Designing a minibinder for an arabinose-binding domain protein

The target is an alpha-L-arabinofuranosidase B arabinose-binding domain-containing protein from Bacillus.

Target sequence: MAYLSLYSNNYPNMYIREVTGLGELTTIQTESDQMYASFEWTGAWRYGESGQIRLMINPLIVLRHLPEDNFRIHFSYYGPALDPEAEPKVRADSTFILEPGLIDPNQYSFRSSNYPNRYIRHRDFHLYTEPINQYPDHQYATFRRALPLYQPRYY

Starting binder sequence: SRVRETYERRLRRIRAASSDDSEEARSLEQQMRSVVEDVEAGRIDDATAASKLEVLFDRLKYVVLR

Folding the sequences together gives this model.
Amino acid sequence: MAYLSLYSNNYPNMYIREVTGLGELTTIQTESDQMYASFEWTGAWRYGESGQIRLMINPLIVLRHLPEDNFRIHFSYYGPALDPEAEPKVRADSTFILEPGLIDPNQYSFRSSNYPNRYIRHRDFHLYTEPINQYPDHQYATFRRALPLYQPRYY
Amino acid sequence: SRVRETYERRLRRIRAASSDDSEEARSLEQQMRSVVEDVEAGRIDDATAASKLEVLFDRLKYVVLR
């Protein structure tokens, strides 16, 4: 388990963030932006490990691709009590493998476990999973790790 | 129909968990009713209806729990 924020290799001032239930690449301006750009990775932070990316502020909400929405990245409720019929699909759609970055092996890419030729990538500042077949698309699927931007006060 | 039964059961469970009454939630439920009506009228098949409903349920859960 690791806490983190994720920013783009080719737009290094822009972070993965939840915006109205969708995965977006944005600059971070407010405390709310920090909260929704801070995540828990549920696996070990090590290449080859599988895990889920959950909102740090609400770990019942997971980053997943949604094949029915052209593989757009959504943030979805992940809990069997509310909608047990959907839980296995949300689990499968939200399981990624942490890999060396496709453009920079010292950085990170996230490969879908259930669609193993697809990687999390940005396109027009929206996030999807897609096959990555040609340069320079490898840049769009490569992300860097930061400490979580949301740092709550403890007084 | 099986699509309608599944739809009603899932919606009932979500609504038991949340009383959210936003315009977005109401719009999503209207869209779900339309999908169920379309499949029962034969305008779309069960697989198409299930795919459309999955997207709508995913959004509804997020909207009513955020």

All the structures here are computed, and every effect on binding is a prediction drawn from those models rather than a measurement.

1. Problem: What does S19→P, in a loop of the binder, do to the starting design? Solution: The edit is predicted to be helpful. Neither serine nor proline makes steady contact with the target, but the interface changes elsewhere. The binder's Y62 gains contact with target T20 and a hydrogen bond to the backbone of target G21, while losing touch with target I61. The binder's V55 also leaves target L66. Proline restricts the backbone, so a stiffer loop may seat the helices differently, though the contacts do not establish this. The mutant becomes the current lead.

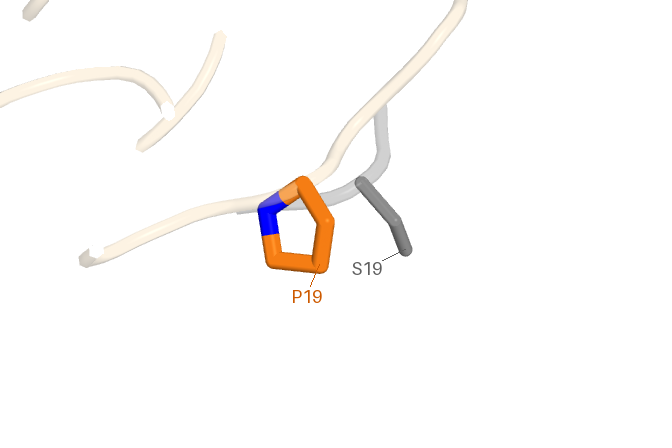
S19→P, with no target residue near enough to draw; close-ups show the old side chain in gray, the new one in orange and target residues in blue. These views use one predicted model apiece and draw its polar contacts as dashes; the text goes by what most predictions agree on, which may be fewer bonds.

2. Problem: How does the current lead take S51→K, in the binder's third helix? Solution: This change is predicted to be harmful. Serine rests against target E68, and lysine does the same without forming the salt bridge its charge might suggest. Meanwhile, the binder's Y62 returns to target I61 and gives up its contacts with T20 and the G21 backbone. The longer side chain may nudge the helix for no electrostatic return. S51 stays.

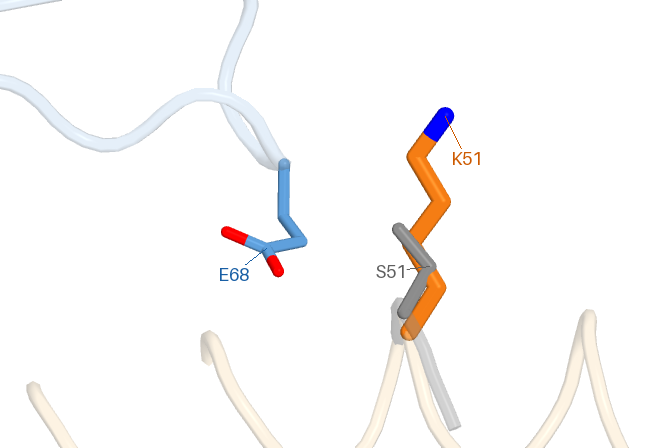
S51→K beside target E68.

3. Problem: What happens with I14→L and A17→G in the binder's first helix, together with E54→Q in its third? Solution: The combination is predicted to be very harmful, and the model can no longer place the binder reliably. In the current lead, I14 lies against target D83, A17 grazes target L82, and E54 sits against target E68 and K89. Leucine changes the side chain's branching, glycine tends to weaken a helix, and glutamine removes a negative charge near a lysine. Any of these could matter, and none of the edits is kept.

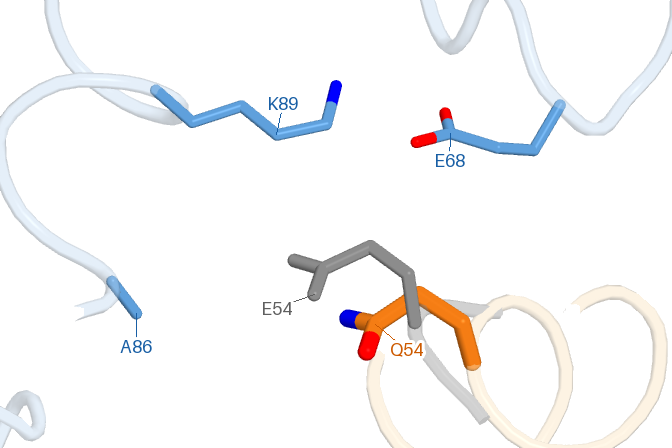
E54→Q with target E68, A86 and K89.

4. Problem: What is the effect of L65→E, near the end of the binder's third helix? Solution: Strongly harmful is the prediction, with no trustworthy bound arrangement emerging. The leucine nestles against target I61 and Y77, an aliphatic side chain and an aromatic one. Glutamate would bring a charge into this greasy patch, and the cost of stripping away its water is a likely reason for the result. The current lead keeps its leucine.

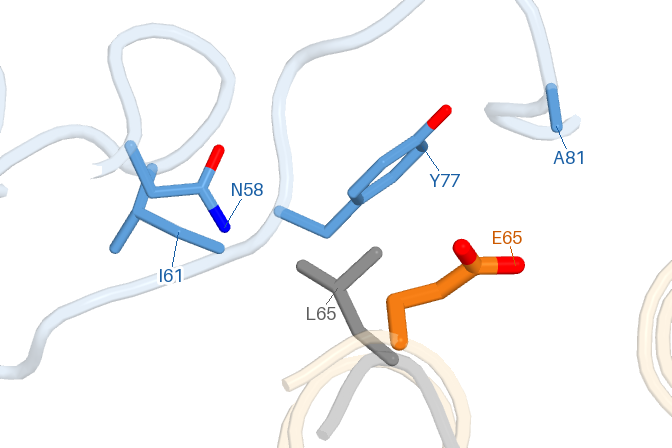
L65→E among target N58, I61, Y77 and A81.

5. Problem: How does a binder carrying R9→Q, E54→D and D58→Y fare? Solution: These edits are predicted to be very harmful together, leaving the binding geometry uncertain. Beforehand, R9 forms a salt bridge with target E85, and E54 touches target E68 and K89. D58 both pairs with target R64 and hydrogen-bonds to target S76. The mutant removes the charges behind both salt bridges, shortens the acid at 54 and puts a bulky ring into a polar site. The damage cannot be assigned to one edit, and all three are dropped.

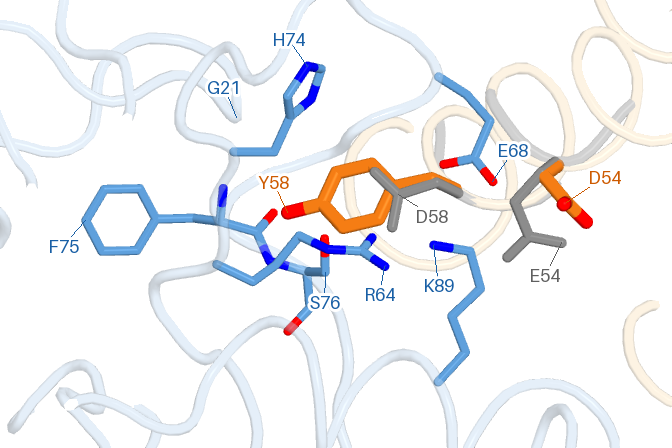
D58→Y and E54→D, laid onto the earlier design's pose, near target R64, E68, S76 and K89.

6. Problem: What comes of E29→I, in the binder's second helix? Solution: The swap is predicted to be helpful. Neither residue has a lasting contact with the target, so the contacts do not explain the gain. Replacing a charged side chain with a hydrophobic one might improve packing within the binder, but that is conjecture. I29 joins P19 in the current lead.

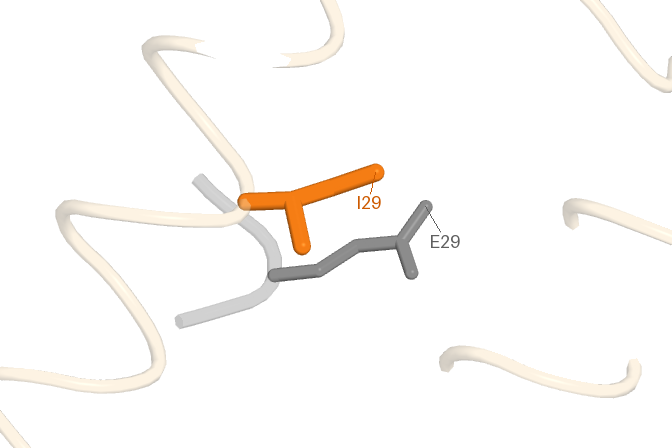
E29→I, with no target residue close enough to show.

7. Problem: What does E54→G do on its own? Solution: It is predicted to be severely harmful. Glutamate lies against target E68 and K89, whereas glycine holds on to neither. The edit takes away the side chain's packing surface and a charge that plausibly complements K89, and it may also loosen the third helix. This time position 54 alone accounts for the loss, which makes it a reasonable suspect in mutants 3 and 5. E54 is retained.

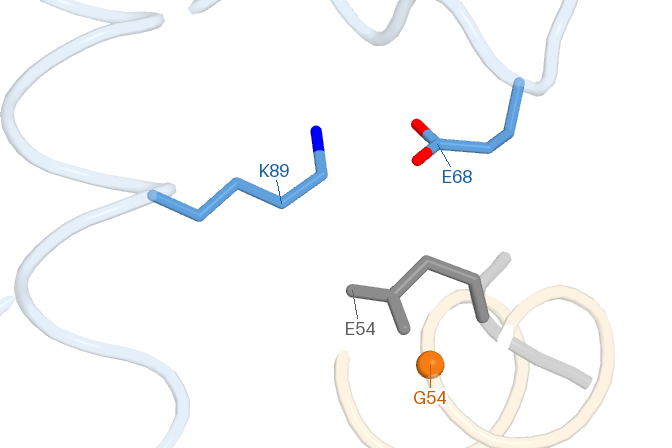
E54→G facing target E68 and K89.

8. Problem: Does D21→N, in the loop after the binder's first helix, make a difference? Solution: The edit is predicted to be harmless, with essentially no change. Aspartate and asparagine are similar in size, and neither engages the target steadily here, so the charge appears to matter little. With nothing gained, the current lead keeps D21.

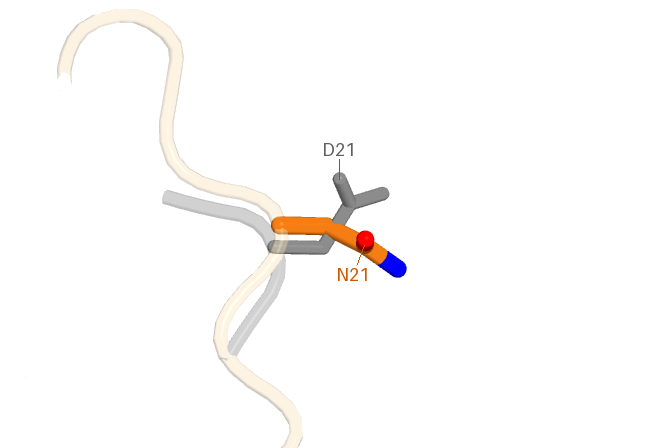
D21→N, with no target residue within drawing range.

9. Problem: What follows from S51→A, D58→S and L65→F, all along the binder's third helix? Solution: The set is predicted to be very harmful. Alanine at 51 touches target E68 just as serine does. At 65, phenylalanine keeps the contact with target Y77 and trades A81 for L82. Serine at 58 hydrogen-bonds to target R64 and S76, but the salt bridge that aspartate makes with R64 is gone. Losing that charge pair is a plausible cause, although the edits are not tested separately. The current lead is unchanged.

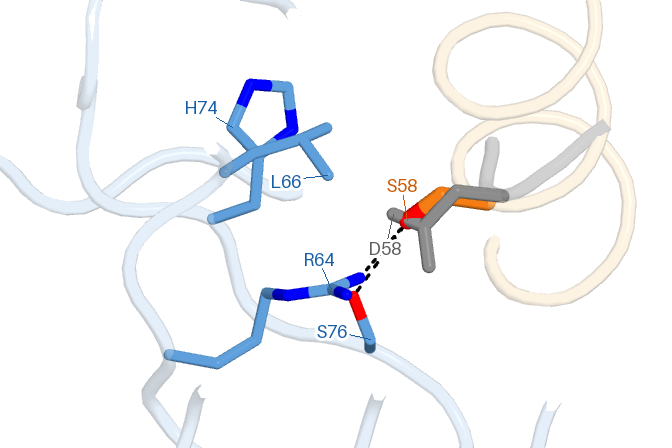
D58→S with target R64, L66, H74 and S76.

10. Problem: What if the binder takes R9→L, R13→F and K61→V? Solution: A very harmful effect is predicted. Leucine at 9 loses the salt bridge to target E85 and finds no steady replacement. Phenylalanine at 13 still covers target D83 and P84, and adds L82. The binder's K61, which touches target L82 and pairs with D83, becomes a valine resting on target Y77. Three positive charges thus vanish from beside an acidic stretch of the target, and the new hydrophobic contacts apparently do not compensate. Which loss matters most is unresolved, and the mutant is set aside.

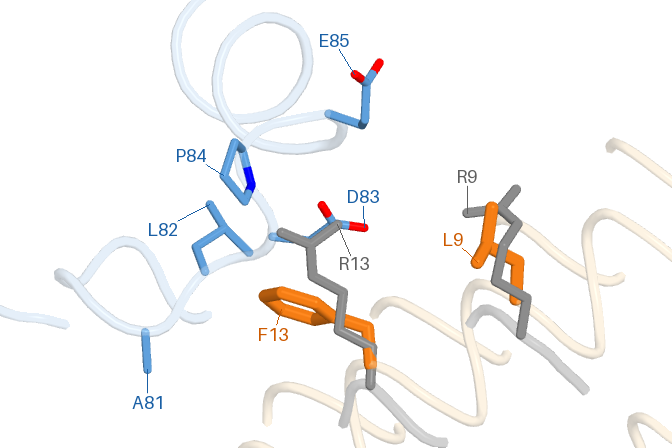
R13→F and R9→L near target L82, D83, P84 and E85.

11. Problem: What is the result of V39→N in the binder's second helix, with K61→A and L65→F in its third? Solution: Together they are predicted to be helpful. Position 39 has no steady target contact before or after. Alanine at 61 gives up the salt bridge to target D83 and only brushes Y77 and L82. At 65, where leucine touches target Y77 and A81, phenylalanine spreads across N58, L60, I61, Y77 and L82. The binder's A17 also settles onto target L82. The ring reaches more of this largely hydrophobic patch than it does in mutant 9, perhaps because the small alanine one turn away leaves it room. No edit can be credited alone, and all three enter the current lead.

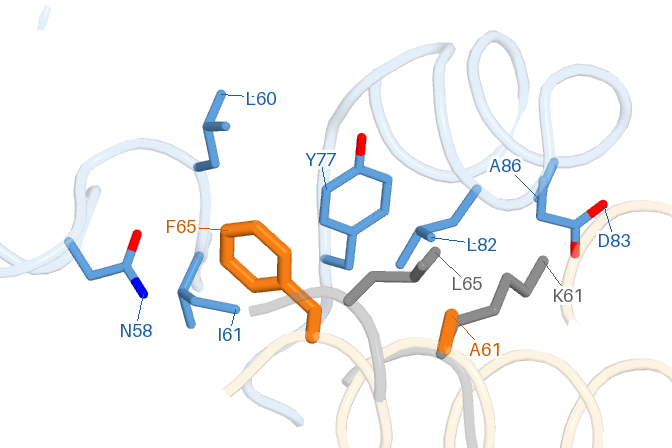
L65→F and K61→A with target N58, L60, I61, Y77, L82 and D83.

12. Problem: How does Y62→Q, in the binder's third helix, play out? Solution: This single edit is predicted to be highly harmful. Tyrosine hydrogen-bonds to target E18 and lies against G21 and I61. Glutamine stays on G21 and bonds to its backbone, but loses the other two partners. The binder's F65 also comes away from target N58, L60 and I61. Tyrosine seems to supply both a polar tip with the reach for E18 and a flat ring that helps seat this end of the helix. Y62 remains.

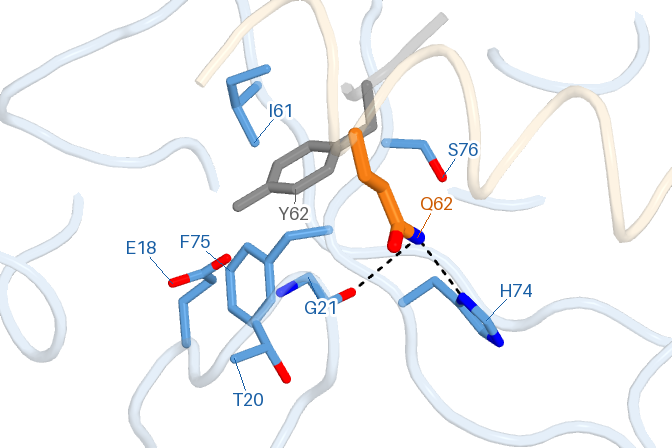
Y62→Q near target E18, T20, G21 and I61.

13. Problem: What do E24→R and Q30→A in the binder's second helix do alongside A47→E in its third? Solution: The trio is predicted to be harmless, leaving things about level. None of these positions holds a target contact in either form, yet the binder shifts. Its R13 forms salt bridges with target D83 and E85, and its F65 reaches target A81. In exchange, binder R10, R13 and I14 stop packing against target E85, P84 and D83, respectively. The gains and losses may simply cancel, and the edits are not adopted.

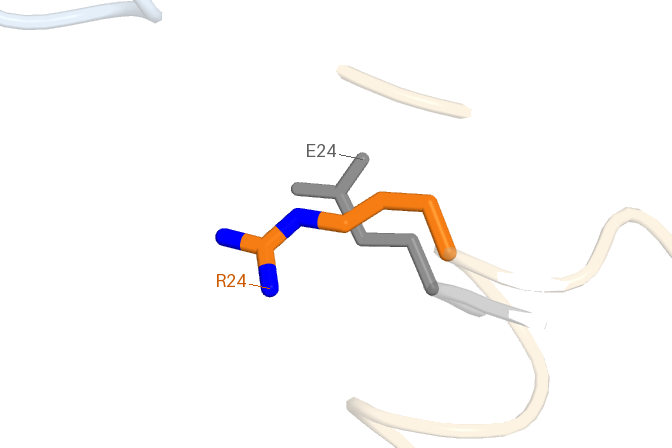
E24→R, with no target residue nearby to draw.

14. Problem: How does the binder respond to R10→K, E54→K and A61→F? Solution: The prediction is that they are very harmful as a group. Arginine at 10 pairs with target D83 and touches E85, whereas lysine merely touches D83. Lysine at 54 gains a salt bridge to target E68 but loses K89, whose charge it now shares. Phenylalanine at 61 presses on target Y77, A81 and L82. Elsewhere, the binder's Y62 adds contacts with target E18, T20 and the G21 backbone, while binder I14, A17 and F65 lose target D83, L82 and N58, respectively. The large ring may push the first helix away, and the charge reversal at 54 is also suspect. The current lead stands.

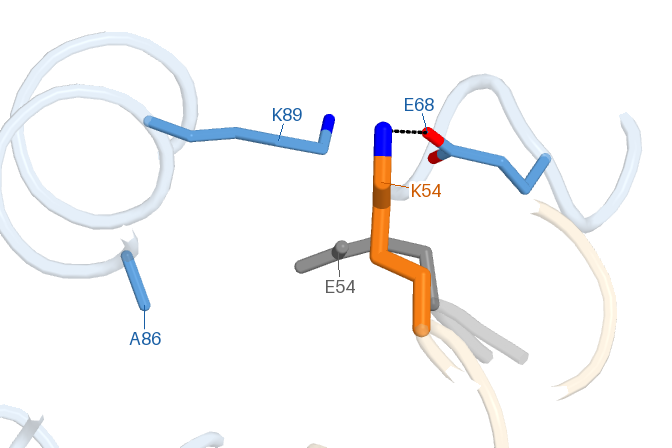
E54→K with target E68, A86 and K89.

15. Problem: What does the binder's A47→E do without its partners from mutant 13? Solution: Alone, it is predicted to be harmless, with no clear change. Neither alanine nor glutamate at this spot in the third helix has a steady target partner, which probably explains why the added charge counts for little. A47 stays in place.

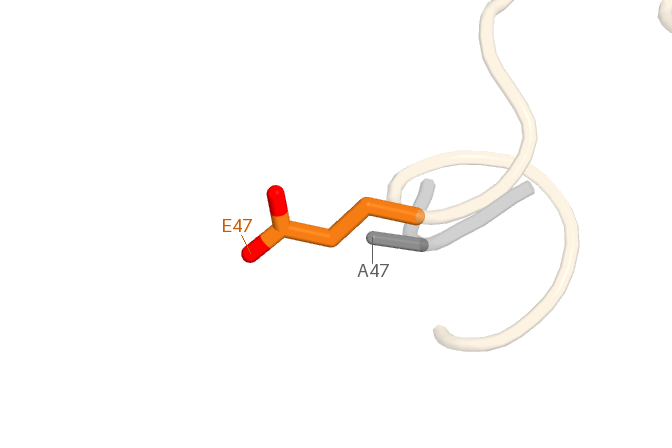
A47→E, with no target residue close enough to appear.

16. Problem: How does D21→N behave in the current lead, which now includes N39, A61 and F65? Solution: Once again it is predicted to be harmless and to bring no real gain. This binder loop position still lacks a lasting target contact with either side chain, and the edit is left out.

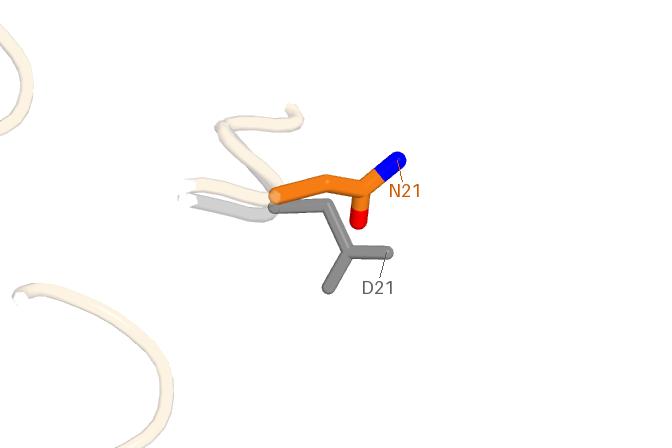
D21→N, with no target residue near enough to include.

17. Problem: What about S34→A, in the binder's second helix? Solution: The edit is predicted to be harmless, with the mutant roughly matching the current lead. Alanine generally suits a helix better than serine, but neither holds a target contact here and no benefit shows. S34 is kept.

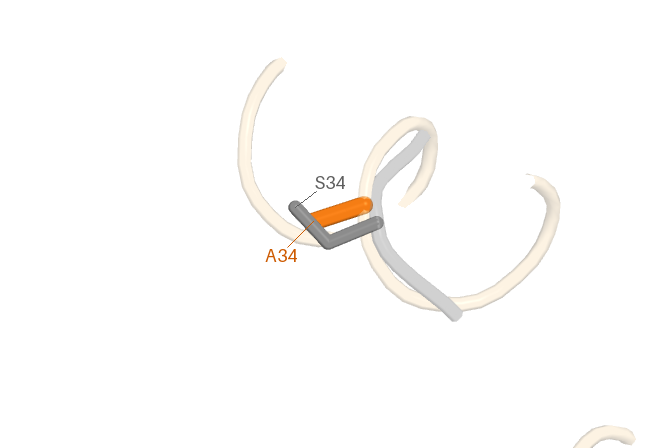
S34→A, with no target residue in range to draw.

The best design overall is mutant 11, which carries S19→P, E29→I, V39→N, K61→A and L65→F. It is predicted to bind far better than the starting design, and its interface is modelled with confidence.

Final binder sequence: SRVRETYERRLRRIRAASPDDSEEARSLIQQMRSVVEDNEAGRIDDATAASKLEVLFDRLAYVVFR

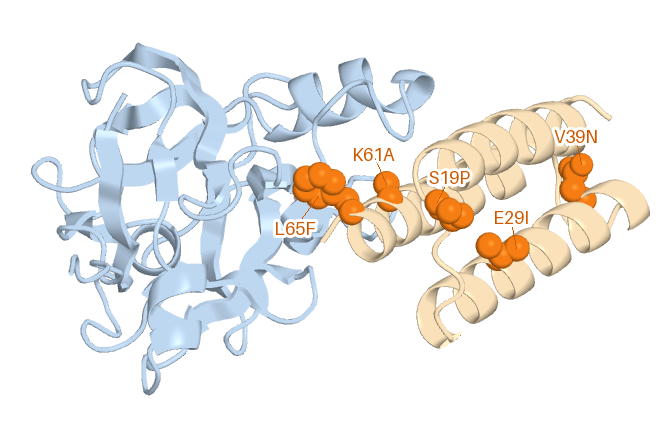
The whole final complex, with the target in pale blue, the binder in pale orange and the side chains that differ from the start as orange spheres.

So what does this target want? The predictions favor an interface carried by the binder's first and third helices. On the first, they favor arginines at 9 and 10 to pair with target E85 and D83, with R13, I14 and A17 lying along the target's L82 to P84 stretch. Support for these residues comes from contacts and combined edits only.

On the third helix, they favor glutamate at 54 against target E68 and K89, valine at 55 against L66 and E68, and aspartate at 58 for R64 and S76. Position 62 suits tyrosine, which reaches target E18 while covering G21 and I61. Position 65 suits a hydrophobic side chain for the patch around target I61 and Y77, with phenylalanine at 65 and alanine at 61 appearing together in the best design. Away from the interface, P19 and E29→I are both favored, for reasons the models leave open.

Single edits argue against lysine at 51, glycine at 54, glutamine at 62 and glutamate at 65. Combined edits suggest, less firmly, avoiding other replacements at 54, loss of the acid at 58 and removal of the first helix's arginines.